The target is NADH dehydrogenase [ubiquinone] 1 beta subcomplex subunit 7.

Target sequence: MGSSDQSEMIASREDMKRAKLDIGYRDFCAHLLIPLNECRRKSFYLPWKCGHERHVYEKCQYKEYMKRVASVKASKGDGH

Starting antibody Fv, numbered sequentially along each chain: VH: QITLKESGPTLVKPTQTLTLTCTFSGFSLSTDDVNLSWIRQPPGKALEWLASILSSDDKLYNPSLKSRLTVTKDTSKNQVVLTMTNMDPVDTATYYCARVYLTYLDYWGQGTLVTVSS VL: DIQMTQSPSSLSTSVGDRVTITCRASQDYNSPVAWYQQKPGKAPKLLIYDTDNLQSGVASRFSGSGSGTDFTFTISSLQPEDVATYFCQQVGDSQMTFGQGTKLEIK

Here is the predicted structure of the unmutated complex.
Amino acid sequence: MGSSDQSEMIASREDMKRAKLDIGYRDFCAHLLIPLNECRRKSFYLPWKCGHERHVYEKCQYKEYMKRVASVKASKGDGH
Amino acid sequence: QITLKESGPTLVKPTQTLTLTCTFSGFSLSTDDVNLSWIRQPPGKALEWLASILSSDDKLYNPSLKSRLTVTKDTSKNQVVLTMTNMDPVDTATYYCARVYLTYLDYWGQGTLVTVSS
Amino acid sequence: DIQMTQSPSSLSTSVGDRVTITCRASQDYNSPVAWYQQKPGKAPKLLIYDTDNLQSGVASRFSGSGSGTDFTFTISSLQPEDVATYFCQQVGDSQMTFGQGTKLEIK
Repeated sequence: MGSSDQSEMIASREDMKRAKLDIGYRDFCAHLLIPLNECRRKSFYLPWKCGHERHVYEKCQYKEYMKRVASVKASKGDGH
Repeated sequence: QITLKESGPTLVKPTQTLTLTCTFSGFSLSTDDVNLSWIRQPPGKALEWLASILSSDDKLYNPSLKSRLTVTKDTSKNQVVLTMTNMDPVDTATYYCARVYLTYLDYWGQGTLVTVSS
Repeated sequence: DIQMTQSPSSLSTSVGDRVTITCRASQDYNSPVAWYQQKPGKAPKLLIYDTDNLQSGVASRFSGSGSGTDFTFTISSLQPEDVATYFCQQVGDSQMTFGQGTKLEIK
């Protein structure tokens, strides 16, 4: 069982509560969602703003997804 | 230490163009991460957002008034200028400038009453 | 396009009473609400920011709550100096929008 590989949350519980993140978004990438949300708010939600913050957040989400895919493949004995 | 003050004419005739200047101190639109908005309030009525100028220099306008509004800034003078064309008696209001942090207006000018009348 | 519907439009109540004012946004932009107090002849003053955070120097009897499209402003125990008009405000859809205001009087 690979449970010893669990990732630690980077954003503290206090930071996520203060930022008022929805429960479904309190994951390992929450520390990147907080500044993305702030950027969107200060830019009046203009769609062409905050590209850097969005890219960094989406990259983290993709990496976390790939970790879950790799874990599923290892438990099924797929090998590389 | 943060202050904003509106200046400009207090009496304007119908069809004329209104030019208002917001002079502020205690912060910088070029280096601080804040925006500036213009809001008006007809006597005894609700607040109405007119325009915002973001620290990024993006300019946003109330869609119902967009064709009549222009906002510009001069960061070297700590000034933002609002221009509103084709004034009408219904535009009589107190005009405010205010600093925006994220989504909220933490510092307001005292306001200037502009009367549009023959 | 955000429209804020504020209620009631006016309210008359007694010192010590609990006051509740509501704002409803026309859409959910996942955007916080701010609340302002305006006394006659004065500029608005920020009371509550980020939906439920008390601005520095504001009395603790003021509070805010809400999420989505429904937001509430509360004065836990009305004081004589609280006679004013109160406004909610939100930013979204590249616009800033205010509620129409609630005039609060003491009776």

All structures and binding outcomes here are computed predictions, not measurements.

Problem: Heavy Leu54 rests against target Ser43 and Phe44, light Tyr29 grazes target Tyr45, and light Pro32 lies against target Arg41. What happens when heavy Leu54Pro, light Tyr29Met and light Pro32Ala are combined?

Solution: The modelled interaction gets weaker, and the starting design stays. The mutant cannot be placed reliably on the target. Adding one proline and removing another may reshape the loops, but no single edit can be blamed.

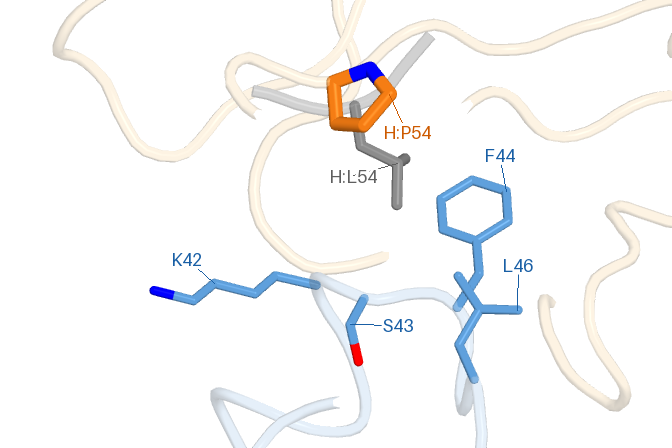
Heavy Leu54Pro is overlaid on the earlier pose, with the old side chain gray, the new one orange and target Lys42, Ser43, Phe44 and Leu46 blue. Dashes in these pictures mark polar contacts in a single prediction; the text follows the consensus of the predictions, so the two can differ.

Problem: Heavy Ser56, in CDR-H2, forms a hydrogen bond with target Lys49. What does heavy Ser56Asp do?

Solution: The modelled interaction holds about level, and the edit is not kept. Heavy Asp56 forms a salt bridge with the lysine, while heavy Asp58 loses contact with target Leu46. That aspartate already pairs with the same lysine, so another negative charge may add little.

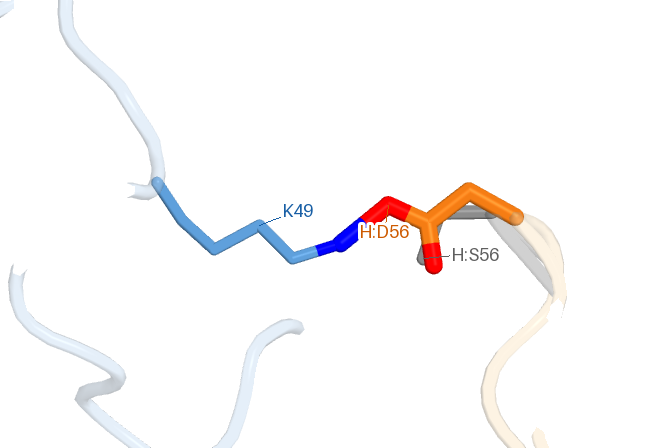
Heavy Ser56Asp is shown beside target Lys49.

Problem: Light Ser94, in CDR-L3, makes a backbone-to-backbone hydrogen bond with target Phe44. How does light Ser94Gly fare?

Solution: The modelled interaction gets stronger, making this mutant the best design so far. The backbone bond persists, heavy Leu102 now meets target Arg41, and light Asn53 hydrogen bonds to target Lys20. Glycine's small size and flexibility probably let the loop settle more easily against the target.

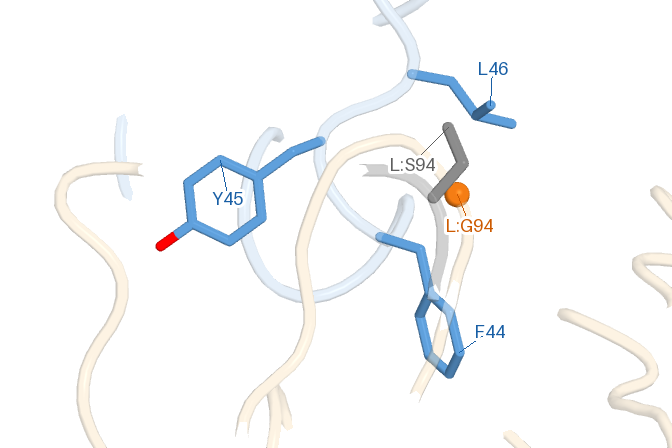
Light Ser94Gly appears with target Phe44, Tyr45 and Leu46.

Problem: Heavy Ser52, in CDR-H2, sits against target Phe44. What follows from heavy Ser52Met?

Solution: The edit weakens the modelled interaction and is dropped. Methionine still touches the ring, but heavy Leu54 parts from target Ser43 and Phe44, and heavy Asn35 loses its hydrogen bond to the backbone of target Lys42. The longer side chain seems to crowd its neighbours off the target.

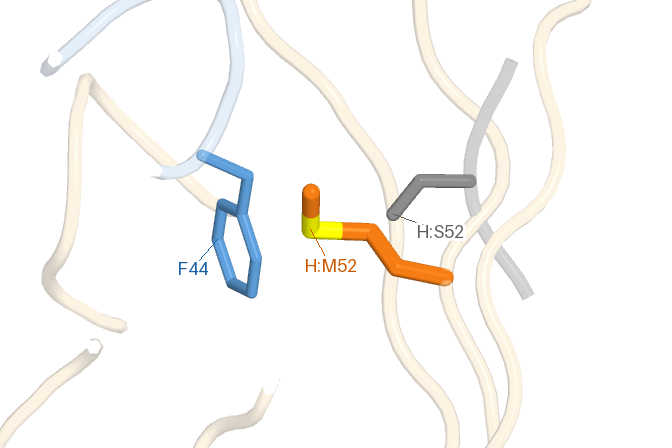
Heavy Ser52Met is drawn next to target Phe44.

Problem: Light Gly94 bonds through its backbone to the backbone of target Phe44. What is the effect of light Gly94Pro?

Solution: The modelled interaction gets weaker, so glycine stays. Proline touches target Leu46, but the backbone bond is gone. It has no amide hydrogen to donate and stiffens the loop, which probably outweighs new hydrogen bonds from heavy Ser56 to target Lys49 and from light Ser31 to target Tyr45.

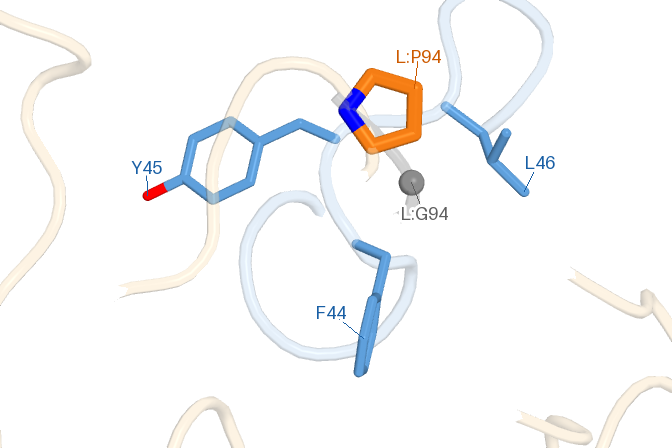
Light Gly94Pro is shown with target Phe44, Tyr45 and Leu46.

Problem: Light Asp93, in CDR-L3, only brushes target Phe44 and Tyr45. How does light Asp93Glu compare?

Solution: There is little change in the modelled interaction, and aspartate is retained. Glutamate skims the same residues. With the charge preserved and so little contact, the extra length presumably has nothing to act on.

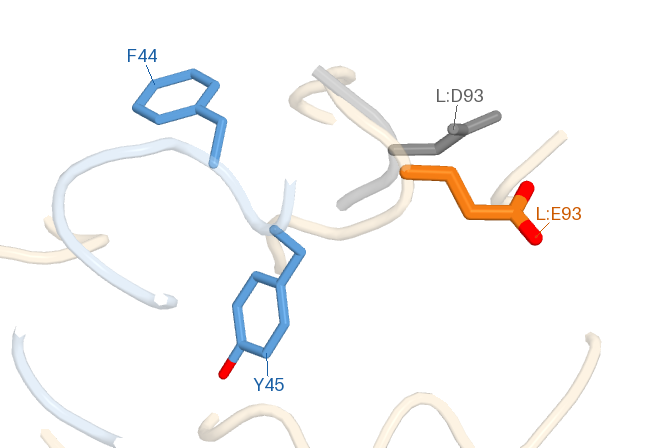
Light Asp93Glu appears near target Phe44 and Tyr45.

Problem: Heavy Ser56 now just grazes target Lys49, and heavy Val100, in CDR-H3, lies against target Phe44. Light Asp50, in CDR-L2, has a backbone hydrogen bond to target Lys20 and salt bridges with target Lys20 and Arg41. What comes of heavy Ser56Gln, heavy Val100Tyr and light Asp50Gly together?

Solution: The modelled interaction gets far weaker, and none is kept. No dependable bound arrangement emerges. Tyrosine may be too bulky beside target Phe44, and glycine removes a charge suited to the target's basic residues, but these effects cannot be separated.

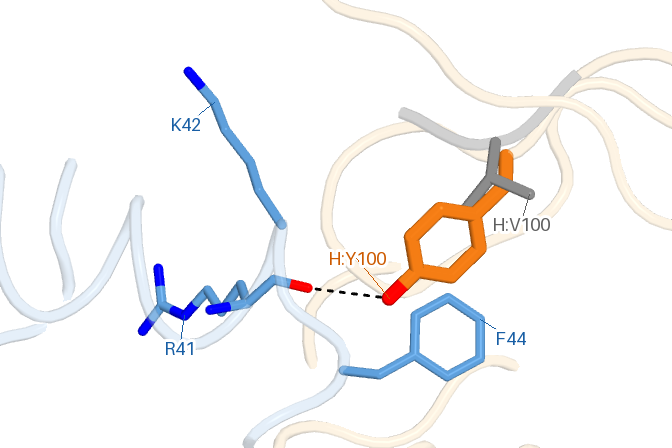
Heavy Val100Tyr is drawn with target Arg41, Lys42 and Phe44.

Problem: Heavy Asp58, in CDR-H2, forms a salt bridge with target Lys49. What does heavy Asp58Gly do?

Solution: This mutant has a weaker modelled interaction and is set aside. Glycine makes no lasting contact, and heavy Leu54 leaves target Ser43 and Phe44. Light Val91 reaches target Tyr45 and light Asp93 gains a backbone bond with target Phe44, but these apparently cannot replace the lost charge pair and packing.

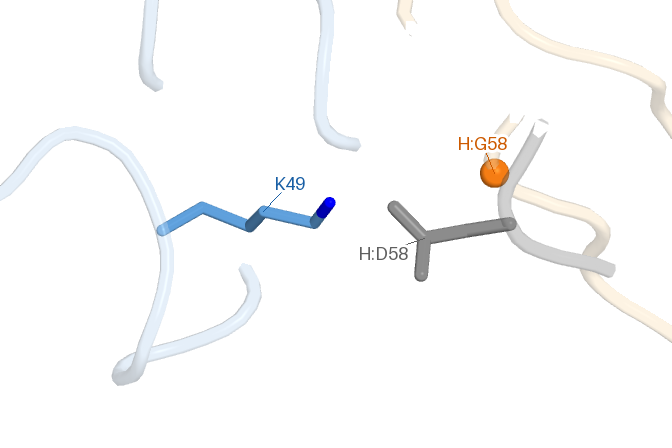
Heavy Asp58Gly is shown with target Lys49.

Problem: Heavy Ser56 skims target Lys49, while heavy Val100 and light Val91, in CDR-L3, both press on target Phe44. How does a mutant with heavy Ser56Thr, heavy Val100Leu and light Val91Ile fare?

Solution: The modelled interaction gets stronger, and all three edits enter the best design so far. Heavy Thr56 has no stable contact, heavy Leu100 stays on target Phe44, and light Ile91 spans target Phe44 and Tyr45. Heavy framework residue Trp49 joins in against target Phe44, and light Asp93 gains a backbone bond with target Tyr45, though some heavy-chain contacts with target Arg41, Lys42 and Ser43 lapse. Fuller hydrophobic packing around the phenylalanine is a plausible reason, but the credit belongs to the set.

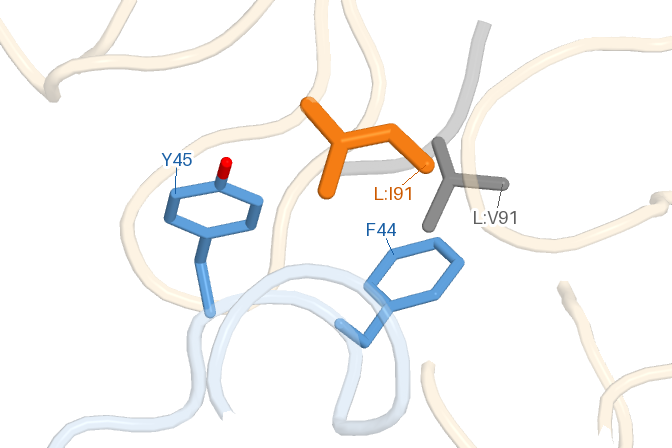
Light Val91Ile appears beside target Phe44 and Tyr45.

Problem: Heavy Leu54, in CDR-H2, leans on target Phe44. What happens with heavy Leu54Val?

Solution: Leucine stays, because the modelled interaction gets weaker. Valine still touches the ring, while contact with target Lys42 passes from heavy Asp33 to heavy Asp32. The shorter side chain may cover the ring less well, though the contacts do not clearly explain the loss.

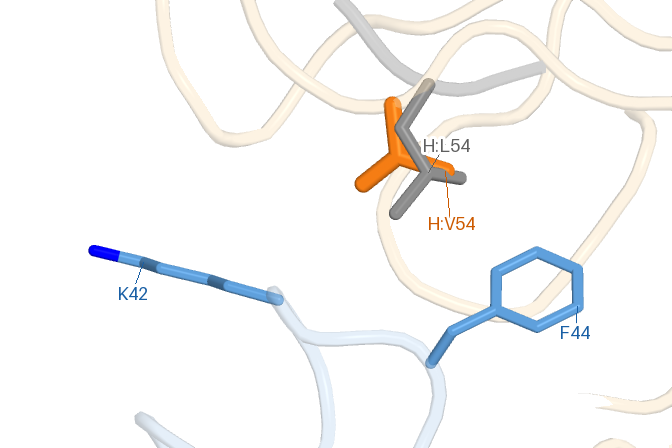
Heavy Leu54Val is drawn with target Lys42 and Phe44.

Problem: Heavy Ser52 still lies against target Phe44. What is the effect of heavy Ser52Tyr?

Solution: The modelled interaction becomes much weaker, and the edit is discarded. Tyrosine touches target Phe44, but heavy Trp49 no longer does. Heavy Asp58 also loses its salt bridge with target Lys49, and heavy Leu60 leaves target Leu46. Together with the methionine mutant, this suggests there is room here only for a small residue.

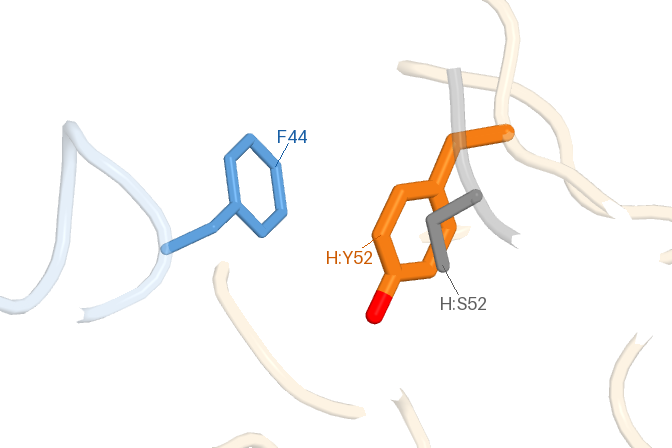
Heavy Ser52Tyr is shown next to target Phe44.

Problem: Heavy Thr103, in CDR-H3, rests on target Arg41, and light Tyr29, in CDR-L1, now has a backbone hydrogen bond to target Arg40. Light Asp50 holds target Lys20 by a salt bridge and a backbone hydrogen bond. What do heavy Thr103Ile, light Tyr29Trp and light Asp50Gly do together?

Solution: They make the modelled interaction far weaker and are not carried forward. The mutant's position is too uncertain to assign contacts. Both mutants containing light Asp50Gly fare badly, which casts suspicion on losing that charge, although neither tests it alone.

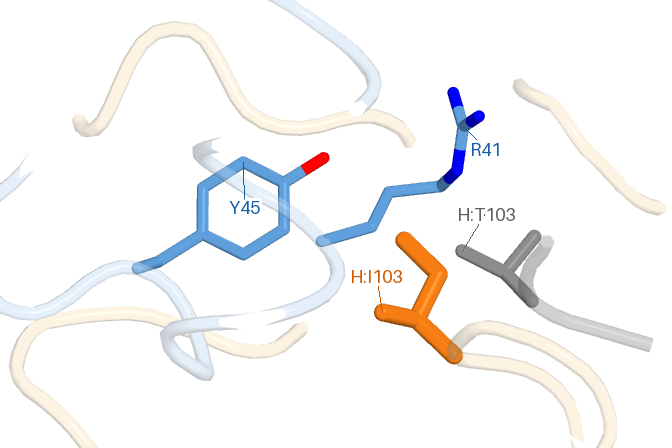
Heavy Thr103Ile appears with target Arg41 and Tyr45.

Problem: Light Gly94 retains its backbone hydrogen bond with target Phe44. How does light Gly94Thr compare?

Solution: With threonine the modelled interaction gets far weaker, so glycine remains. No trustworthy placement is found. Since glycine also outdoes serine and proline, this close backbone approach probably leaves little room for a side chain, especially one that branches near the main chain.

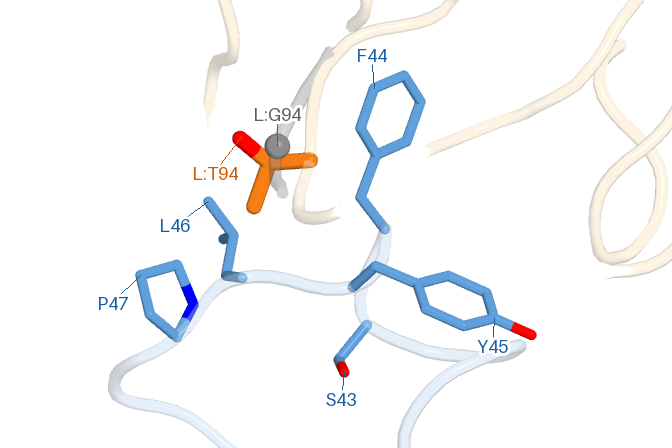
Light Gly94Thr is overlaid on the earlier pose, with target Ser43, Phe44, Tyr45, Leu46 and Pro47.

Problem: Heavy Leu60, in CDR-H2, contacts target Phe44 and Leu46. What follows from heavy Leu60Val?

Solution: The modelled interaction grows stronger, and this mutant becomes the best design so far. Valine keeps both partners. Elsewhere, light Tyr29 settles against target Tyr45, and hydrogen bonds form from light Asp28 to target Tyr25 and from light Ser67 to target Asp22. The smaller side chain may let the antibody shift so that its light chain sits closer.

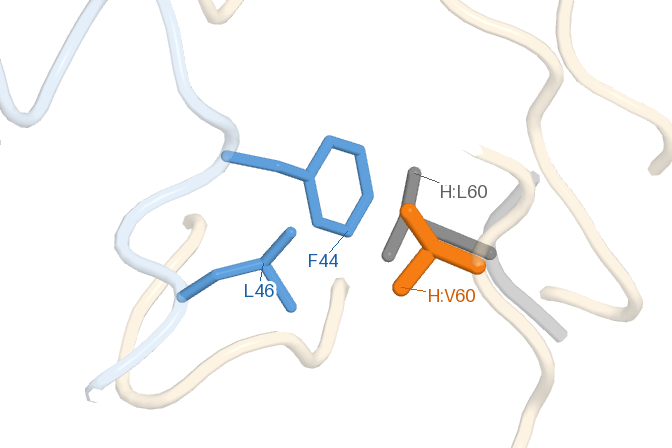
Heavy Leu60Val is drawn beside target Phe44 and Leu46.

Problem: Light Ile91 lies against target Phe44 and Tyr45. What happens when light Ile91Val restores the earlier residue?

Solution: The modelled interaction is essentially unchanged, and isoleucine is kept. Valine reaches both rings, although light Asp50 loses its packing and salt bridge with target Lys20. Either side chain seems to serve, so isoleucine alone is unlikely to explain the earlier combined gain. That salt bridge also appears dispensable here.

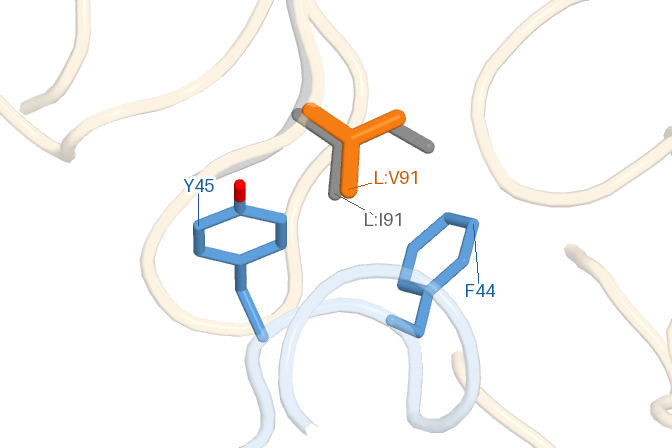
Light Ile91Val is shown with target Phe44 and Tyr45.

Problem: Heavy Leu100 and light Met96, in CDR-L3, both touch target Phe44, while light Ser31, in CDR-L1, sits against target Tyr45. What comes of combining heavy Leu100Phe, light Ser31Leu and light Met96Phe?

Solution: The result is a far weaker modelled interaction, and the edits are dropped. The mutant has no reliable bound structure. New aromatic rings may overfill the space around target Phe44, but the leucine could also contribute.

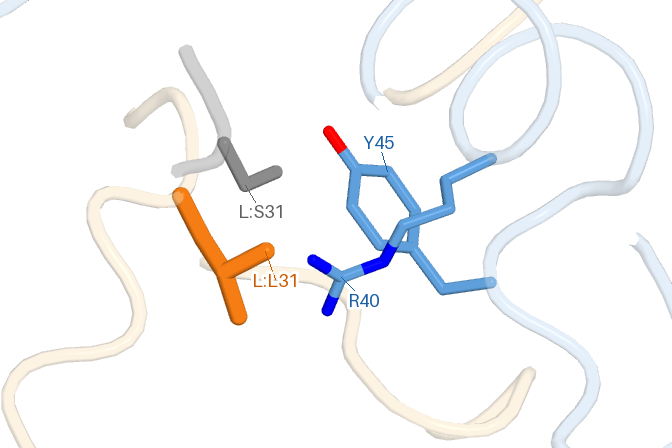
Light Ser31Leu appears near target Arg40 and Tyr45.

Problem: Light Ser31 rests against target Tyr45. What does light Ser31Tyr do on its own?

Solution: The modelled interaction gets weaker, and serine stays. Tyrosine keeps the contact, and the heavy chain gains contacts with target Arg41 and Lys42. However, heavy Leu54 leaves target Phe44, and light Asp28 loses its hydrogen bond to target Tyr25, while also escaping the like charge of target Asp22. The larger side chain may tilt the antibody out of a better fit.

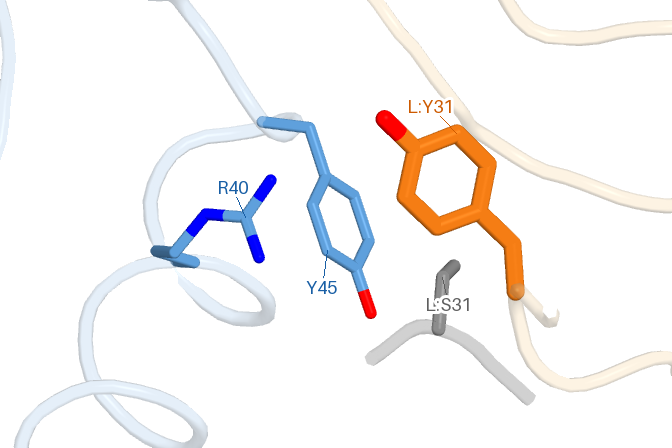
Light Ser31Tyr is drawn with target Arg40 and Tyr45.

The best design overall carries heavy Ser56Thr, Leu60Val and Val100Leu with light Val91Ile and Ser94Gly. Its modelled interaction is far stronger than that of the starting design, and its interface is predicted with moderate confidence.

Final sequence: VH: QITLKESGPTLVKPTQTLTLTCTFSGFSLSTDDVNLSWIRQPPGKALEWLASILSTDDKVYNPSLKSRLTVTKDTSKNQVVLTMTNMDPVDTATYYCARLYLTYLDYWGQGTLVTVSS VL: DIQMTQSPSSLSTSVGDRVTITCRASQDYNSPVAWYQQKPGKAPKLLIYDTDNLQSGVASRFSGSGSGTDFTFTISSLQPEDVATYFCQQIGDGQMTFGQGTKLEIK

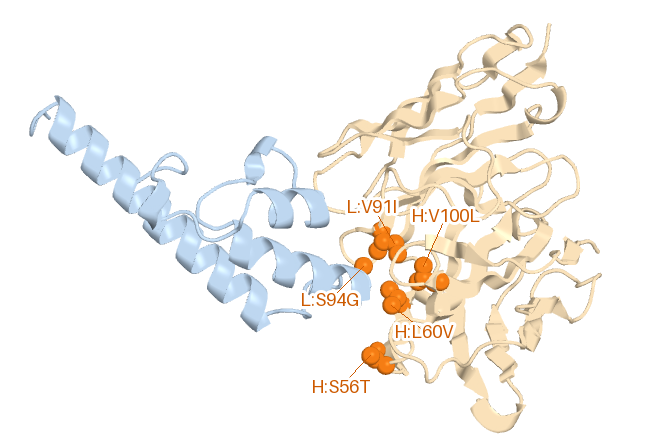
The whole final complex shows the target in pale blue and the antibody in pale orange, with side chains that differ from the start as orange spheres.

The predictions favor a binder that surrounds target Phe44 snugly, using heavy Trp49, Ser52, Leu54, Val60 and Leu100 with light Ile91 and Met96. This lining is mostly hydrophobic, and size matters by position: heavy 52 does best small, heavy 54 prefers leucine to valine, heavy 60 prefers valine to leucine, and light 91 accepts valine or isoleucine. Glycine is favored at light 94, where the backbone bonds to target Phe44 and Tyr45, and serine does better than tyrosine at light 31.

Around that core, the predictions favor acidic side chains facing the target's lysines: heavy Asp58 at target Lys49 and, on less direct evidence, light Asp50 and Asp52 at target Lys20. Extra charge at heavy 56 or extra length at light 93 brings no clear predicted gain. They argue against bulk at heavy 52 or light 31, proline or threonine at light 94, and removing the acid at heavy 58. Aromatic residues at heavy 100 or light 96 also look risky, though they are tested only alongside other edits.